User: The target is a lipocalin-like domain-containing protein from Flavobacteriaceae. The site lies across strands and loops, where greasy side chains sit among threonines and charged residues. How can a helical minibinder cover the nonpolar parts while accommodating their polar neighbours?

Target sequence: MILSFISCSEKIVGEWNVHKYQITKPGVENITLTNIGTMTFKSNHKGEKNLDYTVLGMQKKDNVSFTWKLTENYITIDSENSDFAKTWIILENKNSSQIWKSTNGENEVQTLELSK

Starting binder sequence: QNKKSKFNEIIEIIAILYQILRLMKFEKNGKGGGEEYEELEELLEEAIEEAFEEAEEDDEEFRELIEEIKKKIQ

Modelled complex:
């Protein structure tokens, strides 16, 4: 499927449930976390997150404010001390659903799914 | 933002897309494909085209990078 003309949209503004956070590494079982909290995107390009999740036995709480920049196919999150502070490739940008992918450099892909 | 900053931003996106595509291909035992893979390939092509618009004419490192990426992704 070709989505090459997805334009920048204010669809991201609002409060989203982080429905799924998946970590994929070759040769290792996928880690899939569901309903880890919320992310709120404000129209002034600031945001709030209230996330609580556990990865490989380590609990993480992320209640740190962020800023964001949206282009047609990408969203960049800027935040201190956050697993989500990086550039994400947007695969789905709908009023009630977001699907993003990114990486931590090498050997790991992260997928985020947001819902309203 | 200036042209150099925009180019670096596009290069970052190319690197992310490339890493994702390589990992997806590796996970499927060298087989690329599927709807999501094809969508990411198209985004990579778009980012590469944009990078060429911003690249300096004599940037041989950039051109070598793109050739290597194309070779490995199909």
């Amino acid at each position: 499927m070709i989505l090459s003309f997805i334009s920048c949209s204010e669809k991201i503004v609002g409060e989203w449930n982080v429905h799924k956070y998946q970590i994929t590494k070759p040769g290792v079982e996928n880690i899939t976390l569901t309903n880890i909290g919320t992310m709120t995107f404000k129209s002034n390009h600031k945001g709030e997150k209230n996330l609580d999740y556990t990865v490989l036995g380590m609990q993480k709480k992320d209640n740190v404010s962020f800023t964001w920049k949206l282009t047609e196919n990408y969203i960049t999150i800027d935040s201190e001390n956050s697993d989500f502070a990086k550039t994400w490739i947007i695969l789905e940008n709908k009023n009630s659903s977001q699907i993003w992918k990114s990486t931590n450099g090498e050997n790991e892909v992260q997928t985020l799914e947001l819902s309203k | 933002q200036n042209k150099k900053s925009k180019f670096n931003e596009i290069i970052e996106i190319i690197a992310i897309l490339y890493q994702i595509l390589r990992l997806m291909k590796f996970e499927k035992n060298g087989k690329g494909g599927g709807e999501e893979y094809e969508e990411l390939e198209e985004l990579l092509e778009e980012a590469i085209e944009e990078a060429f618009e911003e690249a300096e004419e004599d940037d041989e490192e950039f051109r070598e990078l793109i050739e290597e990426i194309k070779k490995k992704i199909q």

Expert: All structures and binding outcomes here are computed predictions, and none is measured in an experiment. At the start, the binder's first helix lays I13 against target Y74, I16 and L17 against target I89, Q19 against target T103, and I20 against target K101 and S102. Binder L23 and F26 reach target loop residue P26. In the second helix, E36, E39 and L40 gather around target L91, and L43 meets target N73. Binder E9 and E36 form salt bridges with target K69 and K101, respectively. Each step is compared with the best design so far, called the reference.

User: What does the binder replacement E39->F do?

Expert: E39->F is predicted to be helpful, and this design becomes the reference. Both side chains rest against target L91. The gain may come from giving that leucine a nonpolar partner or from removing a nearby negative charge.

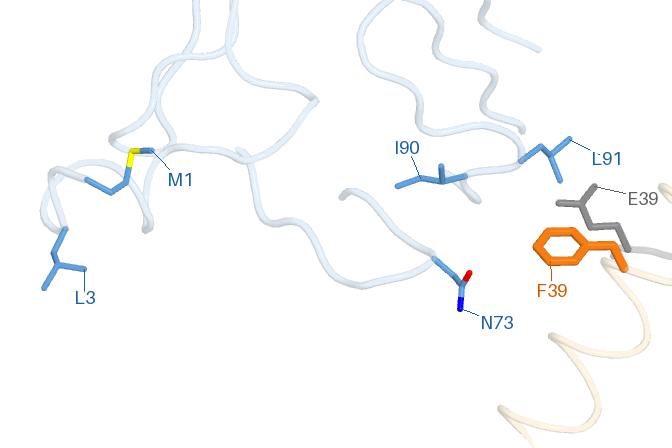
E39->F, with the old side chain in gray, the new one in orange, and target residues including N73, I90 and L91 in blue. Dashes in these pictures mark polar contacts in a single prediction; the description keeps to bonds found in a majority of the models.

User: And F39->K at the same position?

Expert: Predicted binding is essentially unchanged, so F39 stays. Lysine also lies against target L91, presumably through its hydrocarbon stem. This suggests that losing the glutamate matters more than gaining a ring.

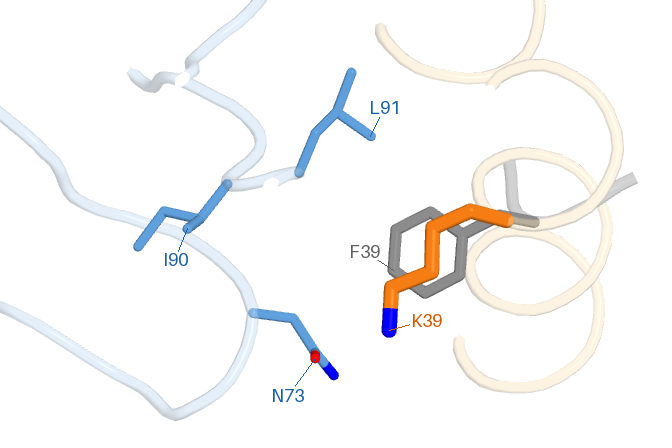
F39->K beside target N73, I90 and L91.

User: What about L40->V, I48->L and F62->Y together?

Expert: The combination is predicted to be harmful. The shorter V40 only grazes target L91, while binder positions 48 and 62 have no lasting target contact before or after. Binder I20 and M24 pick up target I89 and K101, respectively, but binder Q19 loses its hydrogen bond to target T103. This step alone cannot separate the replacements.

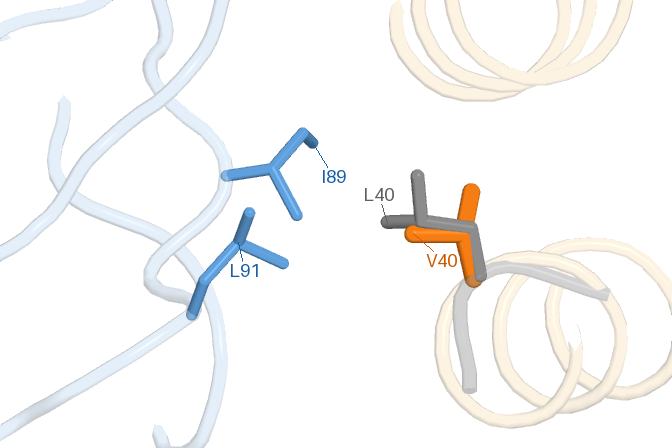
L40->V beside target I89 and L91.

User: How do I13->L, I16->M and L43->Q fare?

Expert: Predicted binding is greatly reduced. In the reference, these residues cover target Y74, T87, I89, T103 and N73. The variant cannot be placed reliably on the target, so there are no new contacts to interpret.

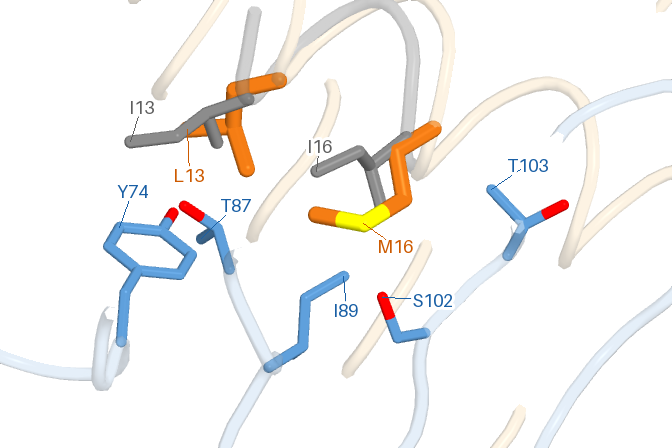
I16->M and I13->L with target Y74, T87, I89 and T103.

User: What happens with I16->S alone?

Expert: This replacement is predicted to be harmful. Binder I16 spans target T87, I89 and T103, whereas serine only brushes the latter two. A small polar group probably leaves uncovered the isoleucine and threonine methyl groups of this strand surface.

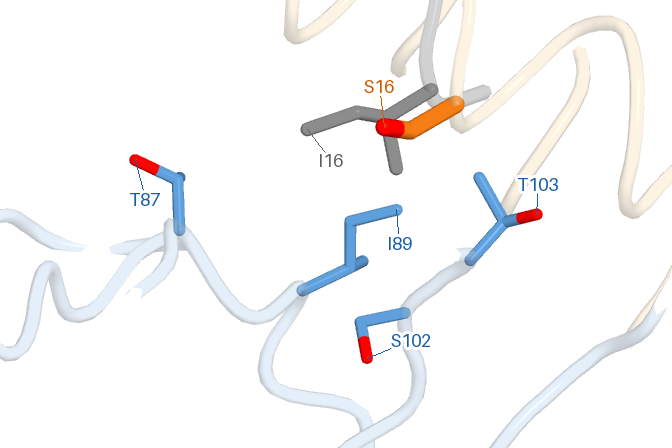
I16->S facing target T87, I89 and T103.

User: Suppose I16->N comes with F26->Y and L43->A?

Expert: That set is predicted to be very harmful. The original residues touch the target's I89 patch, P26 and N73, and the variant has no dependable bound arrangement. A polar residue at binder position 16 is a plausible contributor, given the serine result, but the other replacements may matter too.

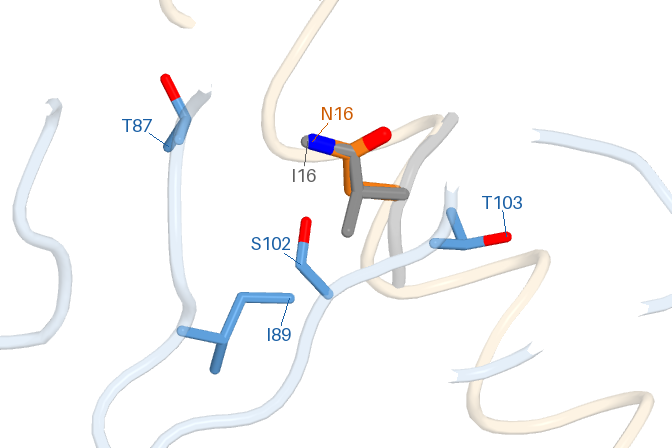
I16->N with target T87, I89, S102 and T103.

User: What follows from L17->T, E36->Y and E46->K?

Expert: Predicted binding is sharply reduced. Binder T17 keeps little of leucine's contact with target I89, and K46 loses a faint touch on target N73. Binder Y36 stays against target L91 and adds a hydrogen bond to target E92, while the bond from binder Q19 to target T103 disappears. A new hydrogen bond evidently need not mean a better interface.

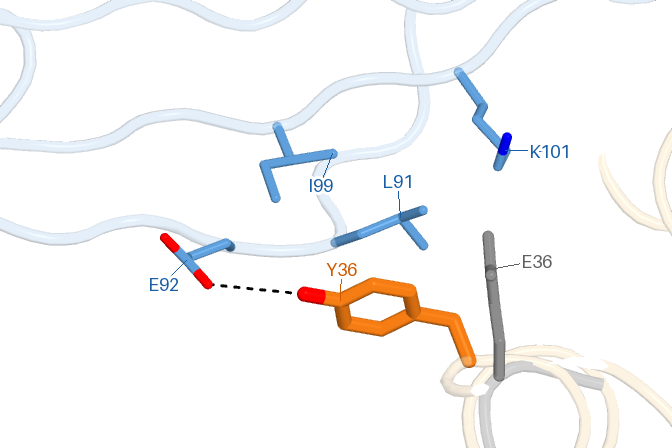
E36->Y among target L91, E92, I99 and K101.

User: And E36->L by itself?

Expert: It is predicted to be strongly harmful. Leucine still meets target L91, but the binder shifts, so its F39 leaves that residue and its Q19 no longer hydrogen-bonds to target T103. The carboxylate may help orient the binder near target K101, although the starting salt bridge is not a steady contact in the reference.

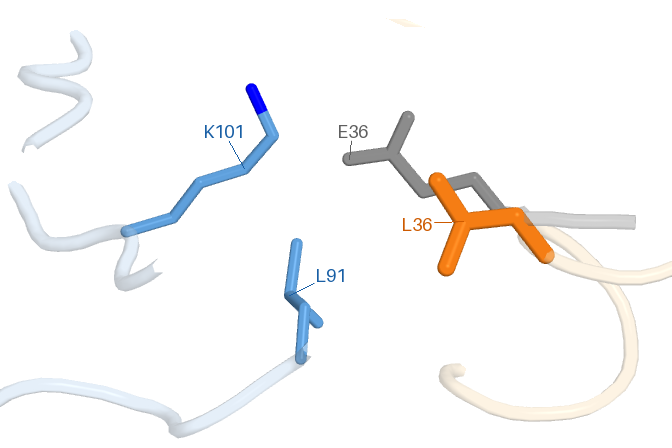
E36->L beside target L91 and K101.

User: What does E46->P do?

Expert: Predicted binding is reduced. Binder E46 only skims target N73, and proline makes no stable contact, though binder R22 gains a hydrogen bond to target N107. These contacts explain little. Proline lacks a backbone amide hydrogen and may disturb the second helix.

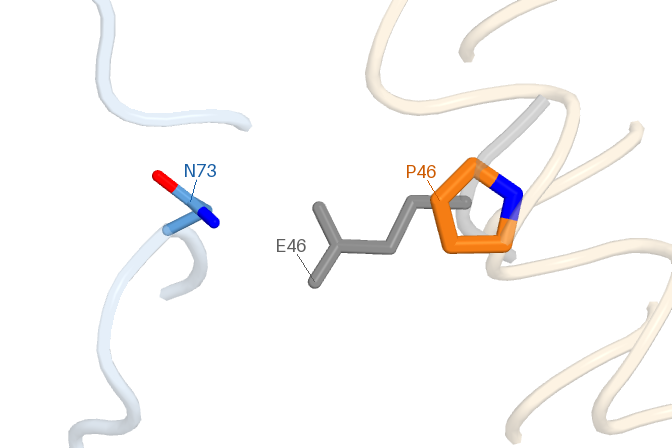
E46->P near target N73.

User: How about reversing a charge with E27->K?

Expert: This is predicted to be harmless, without a clear gain, so the reference keeps E27. The glutamate, on the first helix, hardly reaches target T24. Lysine rests on it and hydrogen-bonds to the backbone of target K25 and V28. Such loop contacts may simply substitute for bonds to water.

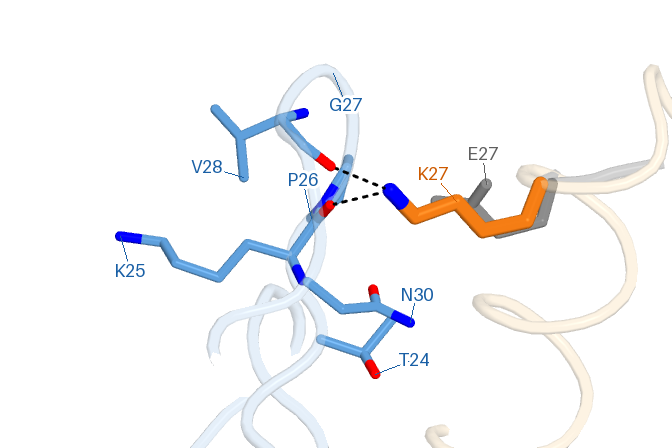
E27->K alongside target T24, K25, P26 and V28.

User: What of I13->M, F39->L and E46->A?

Expert: Together they are predicted to be very harmful. Binder M13 keeps target Y74 and adds I89, L39 stays on target L91, and A46 gives up a marginal contact with target N73. Binder Q19 again loses its hydrogen bond to target T103. With so much packing retained, the contacts do not account for the size of the drop.

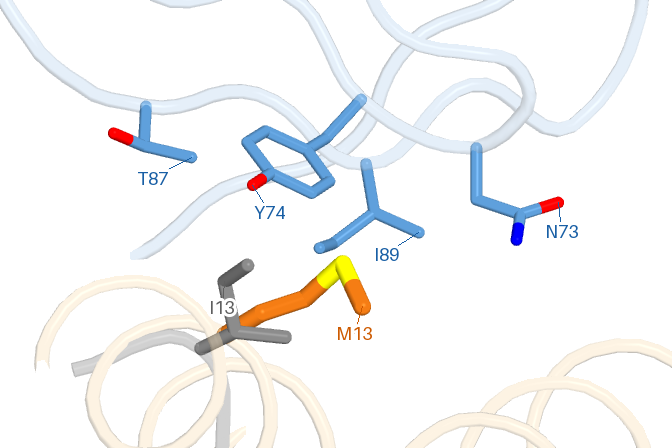
I13->M with target N73, Y74, T87 and I89.

User: What if the replacement is L17->G?

Expert: Predicted binding is greatly reduced. Leucine sits against target I89, which glycine scarcely reaches. Binder L40 now contacts that isoleucine, and the bond from binder Q19 to target T103 is lost. Glycine probably costs both nonpolar coverage and helix stability.

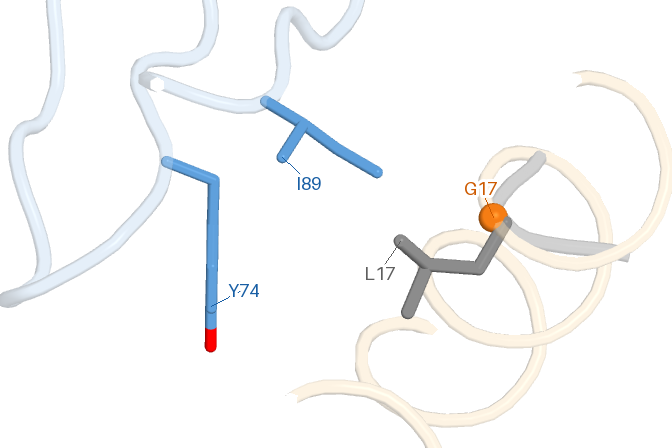
L17->G near target Y74 and I89.

User: How does L40->V behave on its own?

Expert: Alone, it is predicted to be harmful. Valine again falls nearly out of reach of target L91, while binder M24 gains contact with target K101. Leucine's extra length seems useful here, and its loss could explain the earlier result with I48->L and F62->Y.

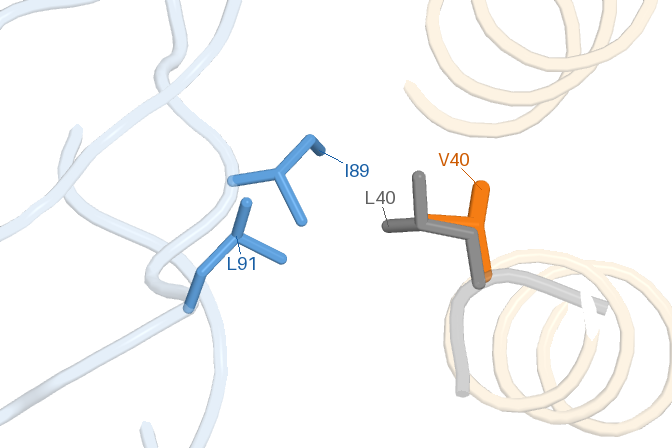
L40->V with target I89 and L91.

User: What about I13->W, L23->Q and L40->F?

Expert: Predicted binding is severely reduced. The reference residues meet target Y74, the region around P26 and V109, and L91, but the variant has no trustworthy placement. Crowding by the larger rings and added polarity at binder position 23 are both possible causes.

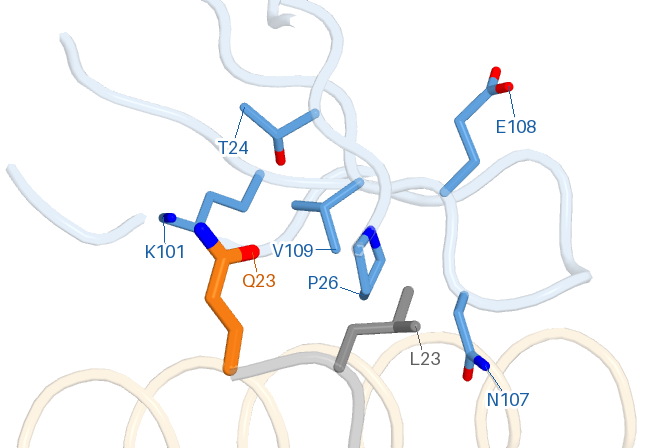
L23->Q among target P26, N107, E108 and V109.

User: And Q19->V, E27->K and E36->D?

Expert: Predicted binding is improved, and all three enter the new reference. Binder V19 cannot make glutamine's hydrogen bond, but nestles against target T103 and N107. Binder K27 lightly brushes target T24 and the adjoining loop, and D36 keeps both its charge and the contact with target L91. Binder I20 gains target I89, while F39 leaves target L91.

No single replacement can take the credit, though E27->K alone makes little difference. The hydrogen bond to target T103, lost in several poorer variants, appears dispensable in this setting.

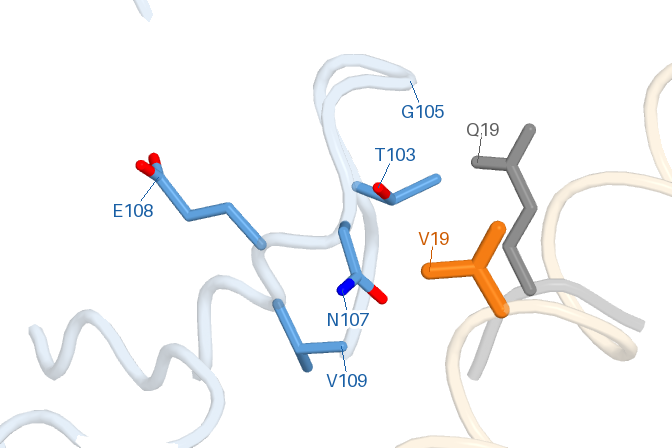
Q19->V beside target T103, N107 and V109.

User: What do I16->D, L23->V and L65->A do to this reference?

Expert: They are predicted to be highly harmful, and no reliable complex emerges. In the reference, binder I16 covers target T87, I89 and T103, and binder L23 meets target T24, P26 and V109. Binder L65, in the third helix, has no steady target partner. Burying a charge at position 16 is a likely cost, though it is not isolated here.

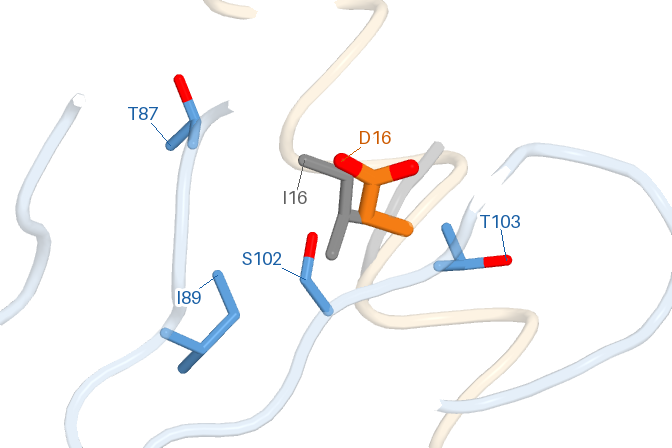
I16->D, with the variant laid onto the earlier design's pose, near target T87, I89 and T103.

User: How about S5->A, L23->V and A47->L?

Expert: Predicted binding is about unchanged, and the reference stays. Binder V23 retains target P26 and V109 and trades T24 for N107, while binder positions 5 and 47 remain without steady contacts. Elsewhere, binder E9 gains a hydrogen bond to target Y74, and binder I13 and K27 settle against target T87 and T24, respectively. Valine's tolerance here suggests that the previous loss owes more to I16->D or L65->A.

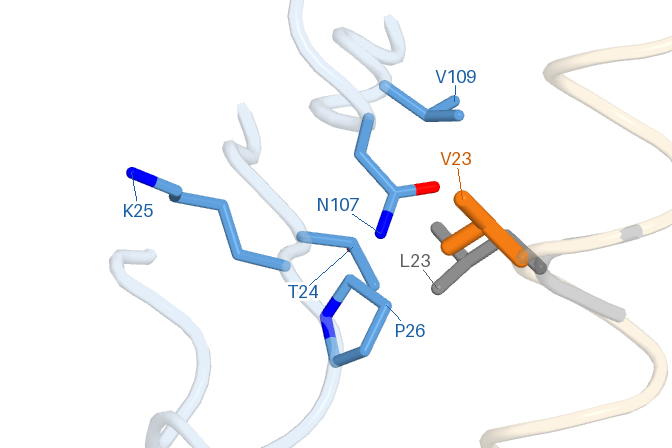
L23->V among target T24, P26, N107 and V109.

User: Which design is best overall?

Expert: It is the one carrying Q19->V, E27->K, E36->D and E39->F. Its predicted binding is improved over the start, and its interface is modelled with confidence.

Final binder sequence: QNKKSKFNEIIEIIAILYVILRLMKFKKNGKGGGEDYEFLEELLEEAIEEAFEEAEEDDEEFRELIEEIKKKIQ

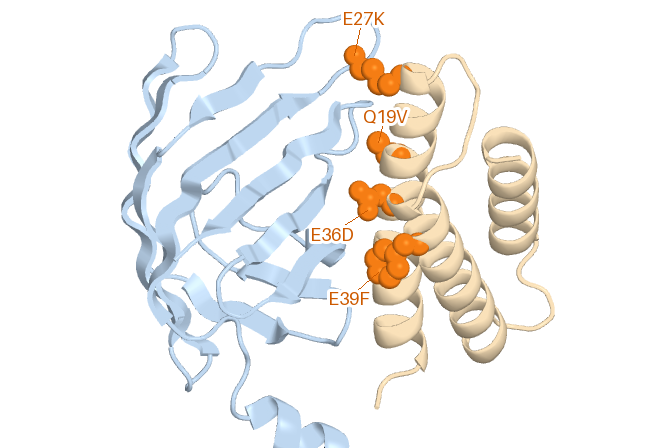
The whole final complex, with the target in pale blue, the binder in pale orange, and side chains that differ from the start as orange spheres.

User: What does this target want from a binder?

Expert: The predictions favor a nonpolar stripe along the first helix. Binder I16 and L17 cover the patch around target I89 and have the clearest support from single replacements. Binder I13 on target Y74, V19 on target T103, I20 on target I89, K101 and V109, and L23 and F26 on target P26 extend the stripe, though their individual contributions are not isolated. Position 23 appears to accept valine too.

On the second helix, the predictions favor leucine at 40 and an acidic residue at 36, both against target L91, with binder L43 remaining on target N73. At binder position 39, phenylalanine or lysine looks preferable to glutamate.

They argue against small or polar residues at binder positions 16 and 17, shortening at 40, a hydrophobic replacement at 36, and proline at 46. Overall, they favor intact helices and well-covered nonpolar strand surface over extra hydrogen bonds at the rim.